Researcher: The target is a SnoaL-like domain protein from Streptomyces.

Target sequence: MDTEAADIKAIEQVVATVEATQRAKDAEGFLALFHPDALWTTGHGKVLTGFDAIAEFTRAVLPAAQWDGDVTYRVVHTQFLRPDVAAVKVRQVYHSAQGDSEGAPLYVMTRRDDGAWLLHVCQNTPVHTG

Starting minibinder: GKEEILREIEELLAEPELTREQVLRLIELLFEYARHIDPDDEEYRRVARQVERRLIRYMNENPDADLEVYQHYGEVSKRNPGAPRPRFFFFFFA

Computed backbone of the complex, before any changes:
Amino acid sequence: MDTEAADIKAIEQVVATVEATQRAKDAEGFLALFHPDALWTTGHGKVLTGFDAIAEFTRAVLPAAQWDGDVTYRVVHTQFLRPDVAAVKVRQVYHSAQGDSEGAPLYVMTRRDDGAWLLHVCQNTPVHTG
Amino acid sequence: GKEEILREIEELLAEPELTREQVLRLIELLFEYARHIDPDDEEYRRVARQVERRLIRYMNENPDADLEVYQHYGEVSKRNPGAPRPRFFFFFFA
Repeated sequence: MDTEAADIKAIEQVVATVEATQRAKDAEGFLALFHPDALWTTGHGKVLTGFDAIAEFTRAVLPAAQWDGDVTYRVVHTQFLRPDVAAVKVRQVYHSAQGDSEGAPLYVMTRRDDGAWLLHVCQNTPVHTG
Repeated sequence: GKEEILREIEELLAEPELTREQVLRLIELLFEYARHIDPDDEEYRRVARQVERRLIRYMNENPDADLEVYQHYGEVSKRNPGAPRPRFFFFFFA
């Protein structure tokens, strides 16, 4: 497996872990994916700057969240801006009895020297129907 | 009934400023309204969007109080298992 193929697989594994930790409401597992200097803007426009802000928000919100559906994440496209920096387009769908809701997050991910890929910037974008 | 609940929601949405107690009440009223209306009804969806926008505005204006809004919304949602599950939380995740 060449270096790019290994990196694509690692990136897809991080996105799969986002899915799994959010389904499980696993705040610590989700937070472990973030770069210490990460930035996150939620689908409702809340701006979270740095790991401490992201952690405070996640620990308050994720365990309290209620849903009866299922959320899925799929990598749509990966573009390497540098060998260790990727822009990752994701399709996010919440499947429920009342129908589906869709998001289109962009992740900017960075690779550490040990090969691990981290969420450095997360920008969620809800898909509107009106 | 449904009409009285909607009237209370509309009165709160018309306030230029909401107190903490009014914001928490608005959340409770939304879930109570959901008990009286089909969640696929466009009227419900319109009202829910209005309430959610007002909650987001309150949180942006009161950043020290915003976590309580998320937690209360989750708590009320948990107490109302038959109500439509809110999209409010879905788009707060990465």

All structures and binding effects here are computed, not measured.

Compare the Y70K design with the starting binder, our initial reference: which is predicted to bind more tightly?

Modeller: The reference, by a wide margin. Y70, in the binder's fourth helix, lies against target F57 and V61. With lysine there, no reliable bound arrangement emerges. A flexible, charged side chain is probably a poor substitute for a ring on that hydrophobic patch.

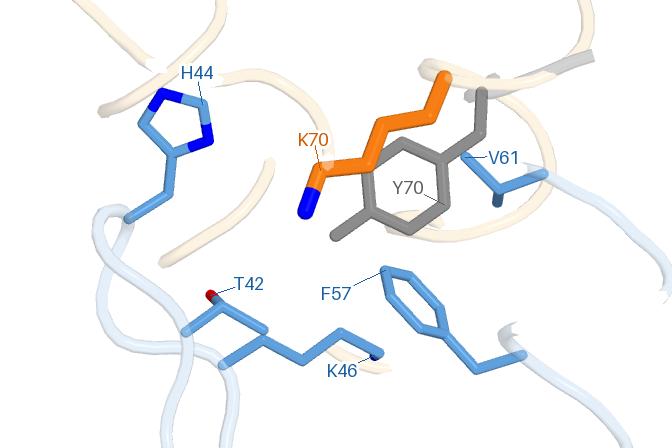
Y70K near target F57 and V61, with the old side chain gray, the new one orange and target residues blue. The close-ups each come from a single predicted structure, whose polar contacts are dashed; some don't hold up in repeat predictions, and the text doesn't count them.

Researcher: How does H36L alter recognition of the target?

Modeller: Predicted recognition improves, and this becomes the reference. Neither residue at this second-helix position keeps contact with the target. Elsewhere, binder D66, R85 and F88 gain packing against target K46, Q66 and H44, respectively. Any benefit seems indirect, and the contacts don't reveal its cause.

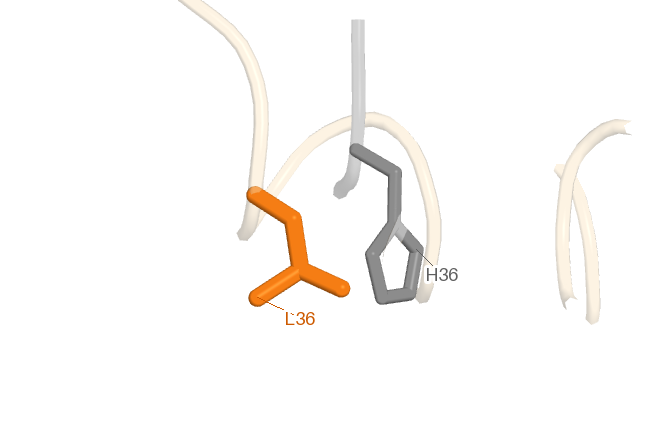
H36L, with no target residue near enough to draw.

Researcher: Does combining K78L, F90W and F91W give the target a stronger partner?

Modeller: No, a far weaker one is predicted. Binder position 78 still touches target Q66, but the fifth helix is rearranged. W90 leaves the target strands around V71, Y94 and S101 for G43 and P126, while W91 loses the backbone hydrogen bonds to target G43 and H44. The larger rings may not fit, though no swap is isolated.

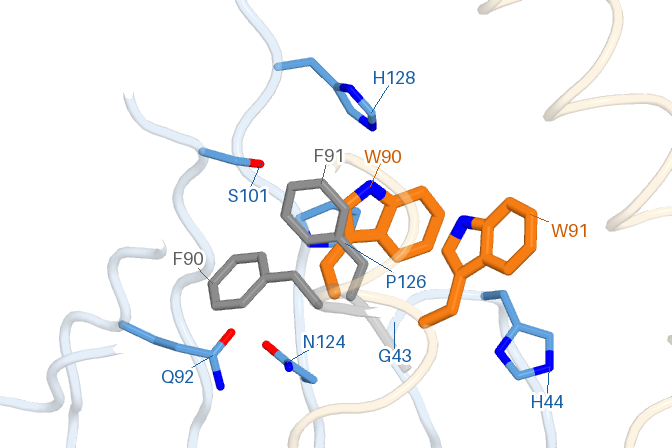
F90W and F91W near target G43, H44, S101 and P126.

Researcher: Where does A94S stand relative to the reference?

Modeller: Behind it in predicted binding. The binder's terminal alanine nestles against target F30, W40 and C122, its backbone hydrogen-bonding to Y73, Q92 and Y107. Serine replaces these contacts with hydrogen bonds to target Q92 and N124. Its hydroxyl may draw the tail out of a nonpolar seat.

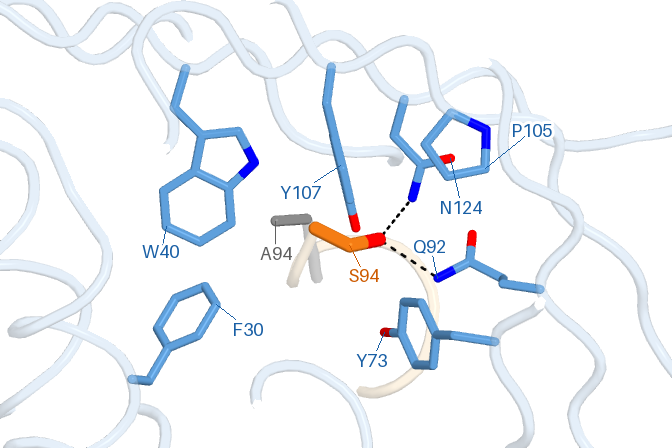
A94S among target F30, W40, Q92 and N124.

Researcher: Which binds more tightly, the F88V design or the reference?

Modeller: The reference is predicted to, by far. F88, in the binder's fifth helix, rests on target H44 and hydrogen-bonds to it through the backbone. Valine holds neither contact, and the binder shifts. The ring may help position that backbone.

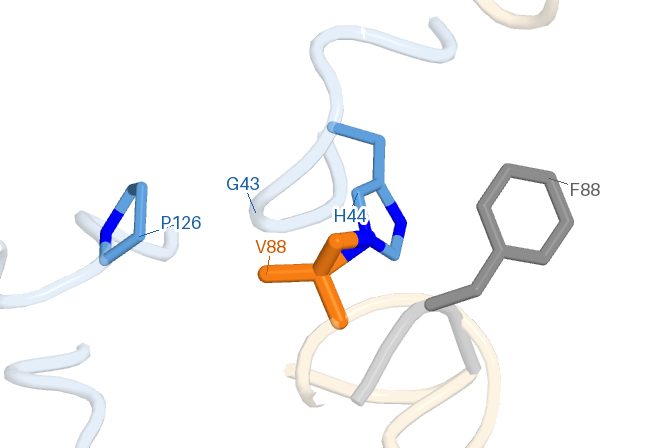
F88V near target G43, H44 and P126, with the old binder overlaid on the new pose.

Researcher: What does Q71S do to recognition?

Modeller: It worsens sharply in the prediction. Glutamine reaches from the binder's fourth helix to hydrogen-bond with the target's A60 backbone, and serine is probably too short. Binder L67 and Y70 also lose contact with target F57 and H44, respectively.

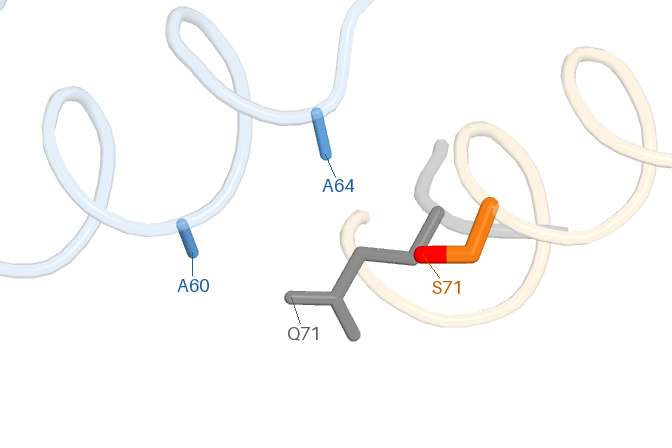
Q71S beside target A60 and A64.

Researcher: Does F88R make a stronger partner?

Modeller: No, the modelled partner is much weaker. Arginine leaves target H44 for S101 and E102, hydrogen-bonding to the E102 backbone. The binder moves, and its F89 comes off target A64 through Q66. As with valine, losing the H44 contact accompanies a displaced binder.

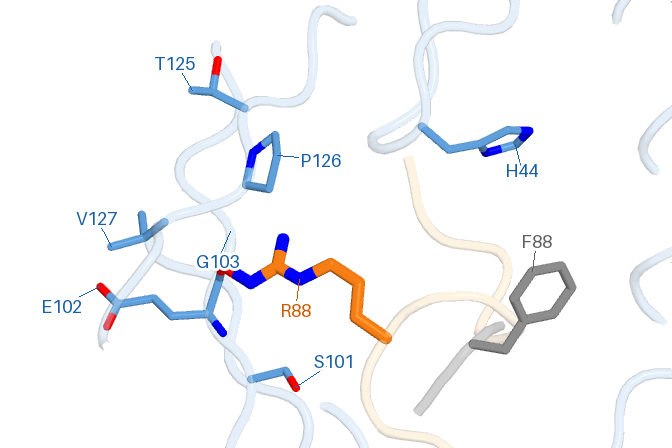
F88R with target H44, S101 and E102.

Researcher: Where does F92A stand?

Modeller: Ahead in predicted binding, so it is the new reference. In the binder's fifth helix, F92 presses on target F57 and V61, whereas alanine only grazes that area. Binder F93 gains target W40 and V61, and binder A94 gains packing on target Y107. Removing bulk may let the tail settle better.

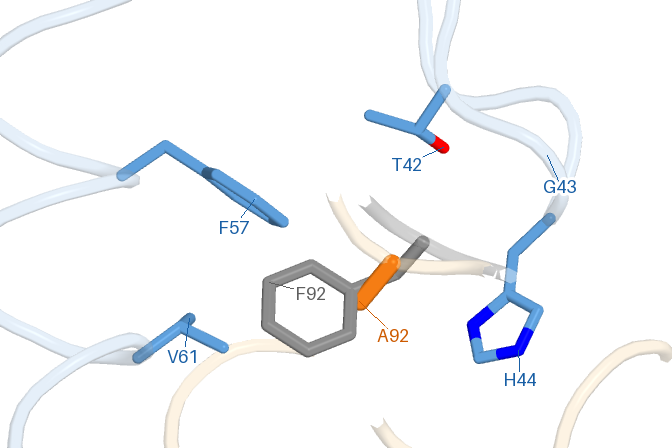
F92A facing target T42, H44, F57 and V61.

Researcher: Between R85K and the reference, which binds more tightly?

Modeller: Neither; their predictions look equivalent, so the reference stays. In this binder loop, lysine keeps arginine's packing on target Q66, W67 and D68 and adds a backbone hydrogen bond to D68. Both long side chains seem able to cover this stretch.

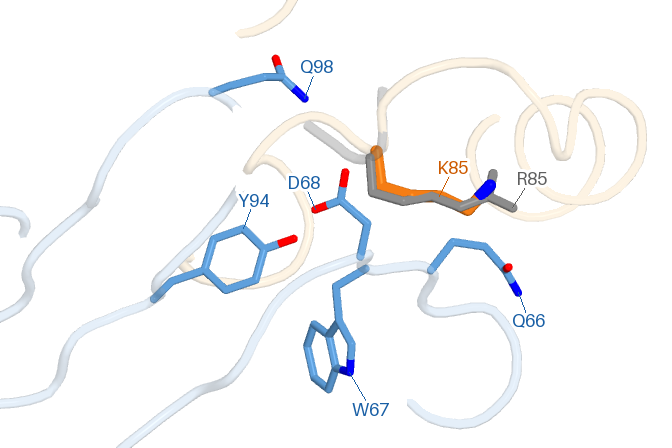
R85K alongside target Q66, W67 and D68.

Researcher: How do I56N, N60T and F93Y together alter recognition?

Modeller: Computed recognition gets much worse. In the binder's third helix, N56 replaces packing on target H44 with a hydrogen bond, and position 60 remains peripheral. In the tail, Y93 keeps target Q22 and W67 but loses W40, V61 and L62. Added polarity may suit these surfaces poorly, but the swaps can't be judged separately.

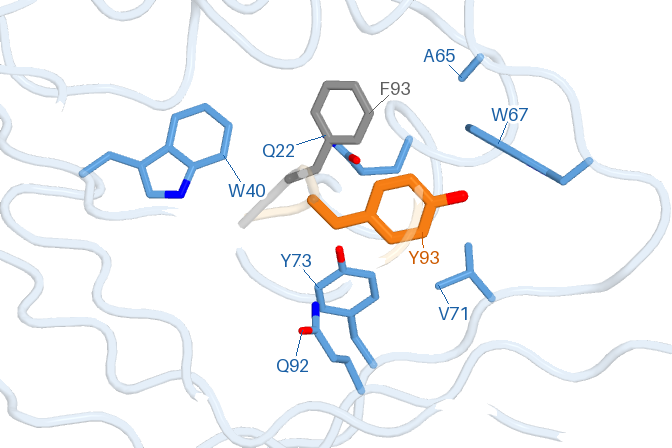
F93Y among target Q22, W40 and W67.

Researcher: Do F89Q, F90M and F91K make a stronger partner?

Modeller: No, a much weaker one is expected. Binder Q89 gains a hydrogen bond to the target's Q66 backbone but loses V61 and A64. M90 gives up much of the strand contact, and K91 keeps only its backbone bond to target G43. Together, these flexible side chains seem unable to replace the rings' broad packing.

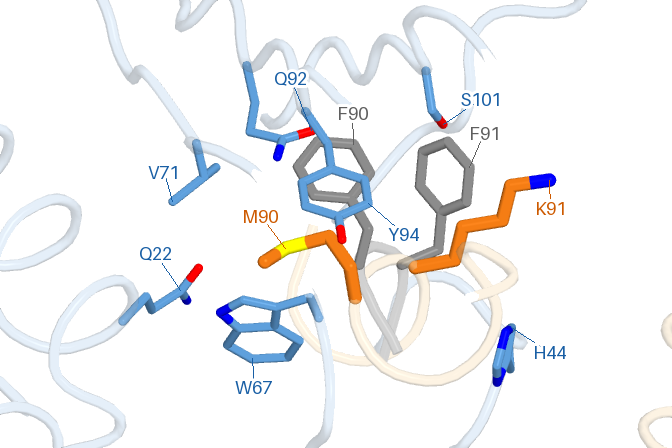
F90M and F91K near target W67, V71, Y94 and S101.

Researcher: Where does D66V stand against the reference?

Modeller: Far behind, in the prediction. Aspartate in the binder's fourth helix forms a salt bridge with target K46. Valine touches target H44, K46 and F57 but cannot pair charges, and the hydrogen bonds from binder Q71 and F88 disappear too. The salt bridge may keep the helix aligned.

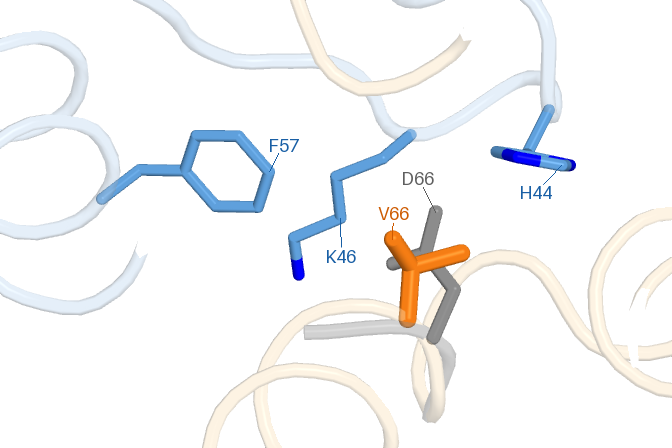
D66V near target H44, K46 and F57, with the old binder overlaid on the new pose.

Researcher: Which binds more tightly, P63G or the reference?

Modeller: The reference is predicted to. The backbone of P63, in the loop before the binder's fourth helix, hydrogen-bonds to target K46, which glycine merely brushes. Proline's rigidity probably holds that backbone in place.

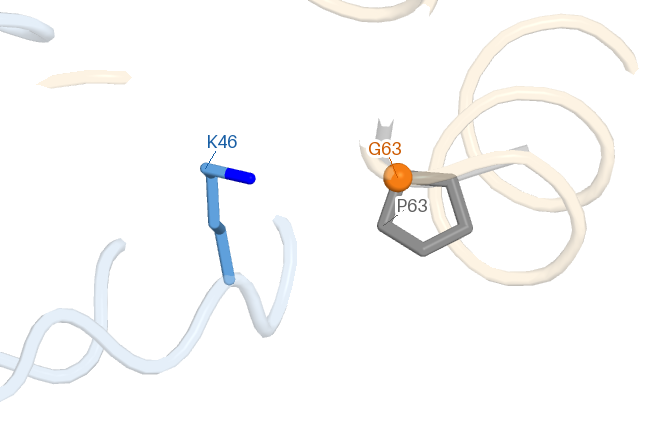
P63G beside target K46.

Researcher: How does recognition change with F88Y, F91V and F93M?

Modeller: It is predicted to worsen greatly. Binder Y88 loses target H44 despite retaining a ring. V91 keeps its backbone bond to target G43 but loses S101 and E102, and M93 loses target W40 and V61. The loss of H44 echoes the other swaps at 88, though any of these changes could contribute.

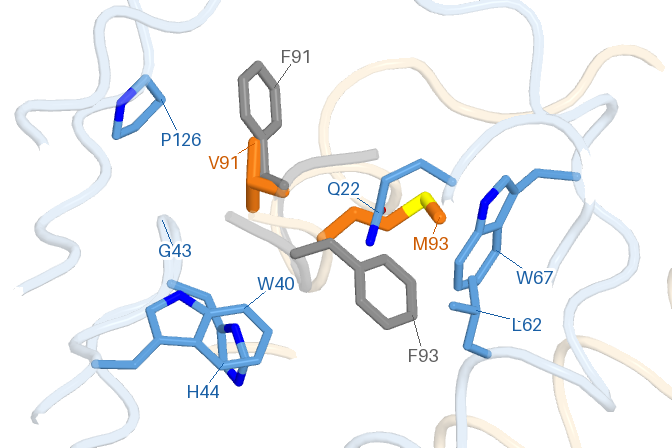
F91V and F93M near target W40, G43, W67 and P126.

Researcher: Does the design with F89L, F90Y and A92W give a stronger partner?

Modeller: No, a far weaker one by prediction. Binder L89 has no lasting target contact, Y90 retains only target Y94, and W92 puts bulk back against target F57 and V61. That bulk might dislodge its neighbours, but their own swaps could equally be responsible.

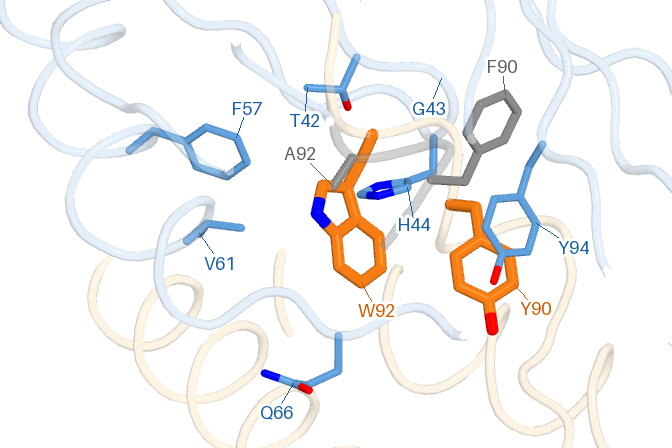
F90Y and A92W with target F57, V61 and Y94.

Researcher: Where does the combination of M59S, N60Q and F93L stand?

Modeller: Ahead in predicted binding, and all three swaps enter the reference. Binder positions 59 and 60, in the third helix, hardly touch the target before or after. L93 keeps target Q22, W67 and the backbone bond to N124, exchanging W40, V61 and L62 for V71. Binder A94's backbone gains a bond to target Q22 and loses one to Y73. A smaller hydrophobe may seat the tail better, but leucine cannot be credited alone.

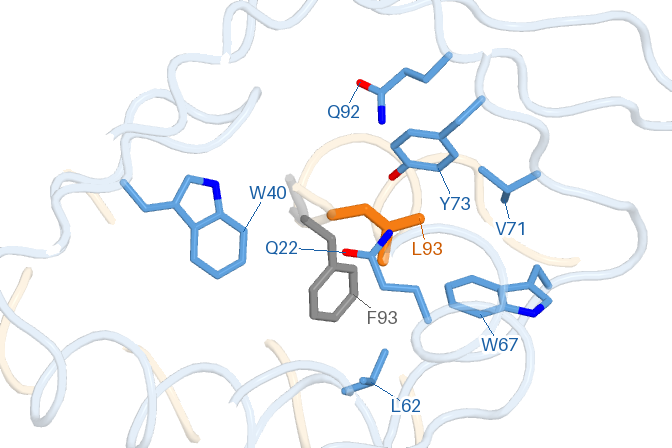
F93L among target Q22, W40, W67 and V71.

Researcher: Compare R85H with the reference: which binds more tightly?

Modeller: Neither is predicted to lead, so arginine stays. Histidine hydrogen-bonds to the target backbone from Q66 to D68 and also reaches Y94. The extra bonds bring no clear gain, suggesting a tolerant position.

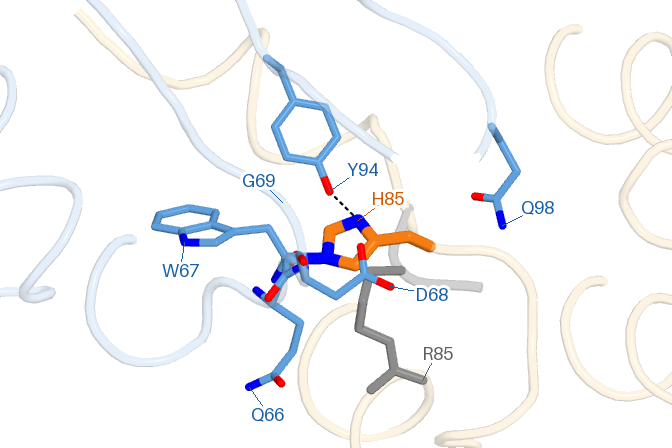
R85H beside target Q66, W67, D68 and Y94.

Researcher: Which design is best overall?

Modeller: The one carrying H36L, M59S, N60Q, F92A and F93L. It is predicted to bind far better than the start, with a confidently modelled interface.

Its sequence: GKEEILREIEELLAEPELTREQVLRLIELLFEYARLIDPDDEEYRRVARQVERRLIRYSQENPDADLEVYQHYGEVSKRNPGAPRPRFFFFALA

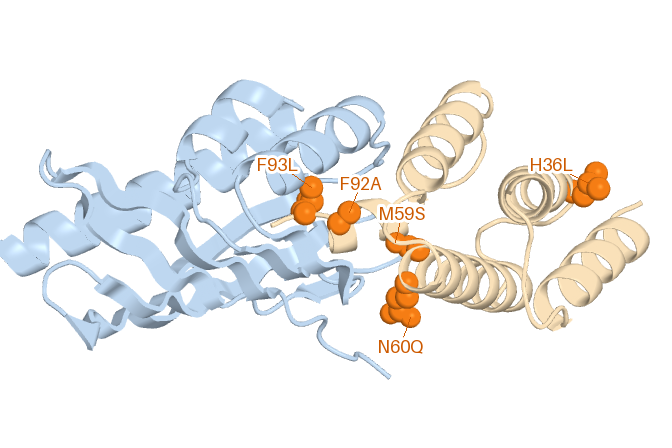
The final complex, with the target pale blue, the binder pale orange and side chains changed from the start as orange spheres.

Researcher: What does this target want from a binder?

Modeller: The predictions favor a closely fitted hydrophobic C-terminal segment. That means phenylalanine at binder 88 against target H44, and at 89 through 91 against target W67, the strands around Y94 and the G43 loop, although 89 through 91 change only in groups. They favor small alanines at 92 and 94, with leucine at 93 supported only in combination.

Along the fourth helix and its preceding loop, they favor binder Y70 on target F57 and V61, Q71 reaching the target's A60 backbone, and rigid P63 and acidic D66 engaging target K46. Away from the interface, leucine is preferred to histidine at binder 36, while 85 accepts arginine, lysine or histidine.

They argue against bulk at binder 92, a hydroxyl at 94, lysine at 70, a shorter side chain at 71, and giving up the H44 contact or the K46 salt bridge for new contacts elsewhere.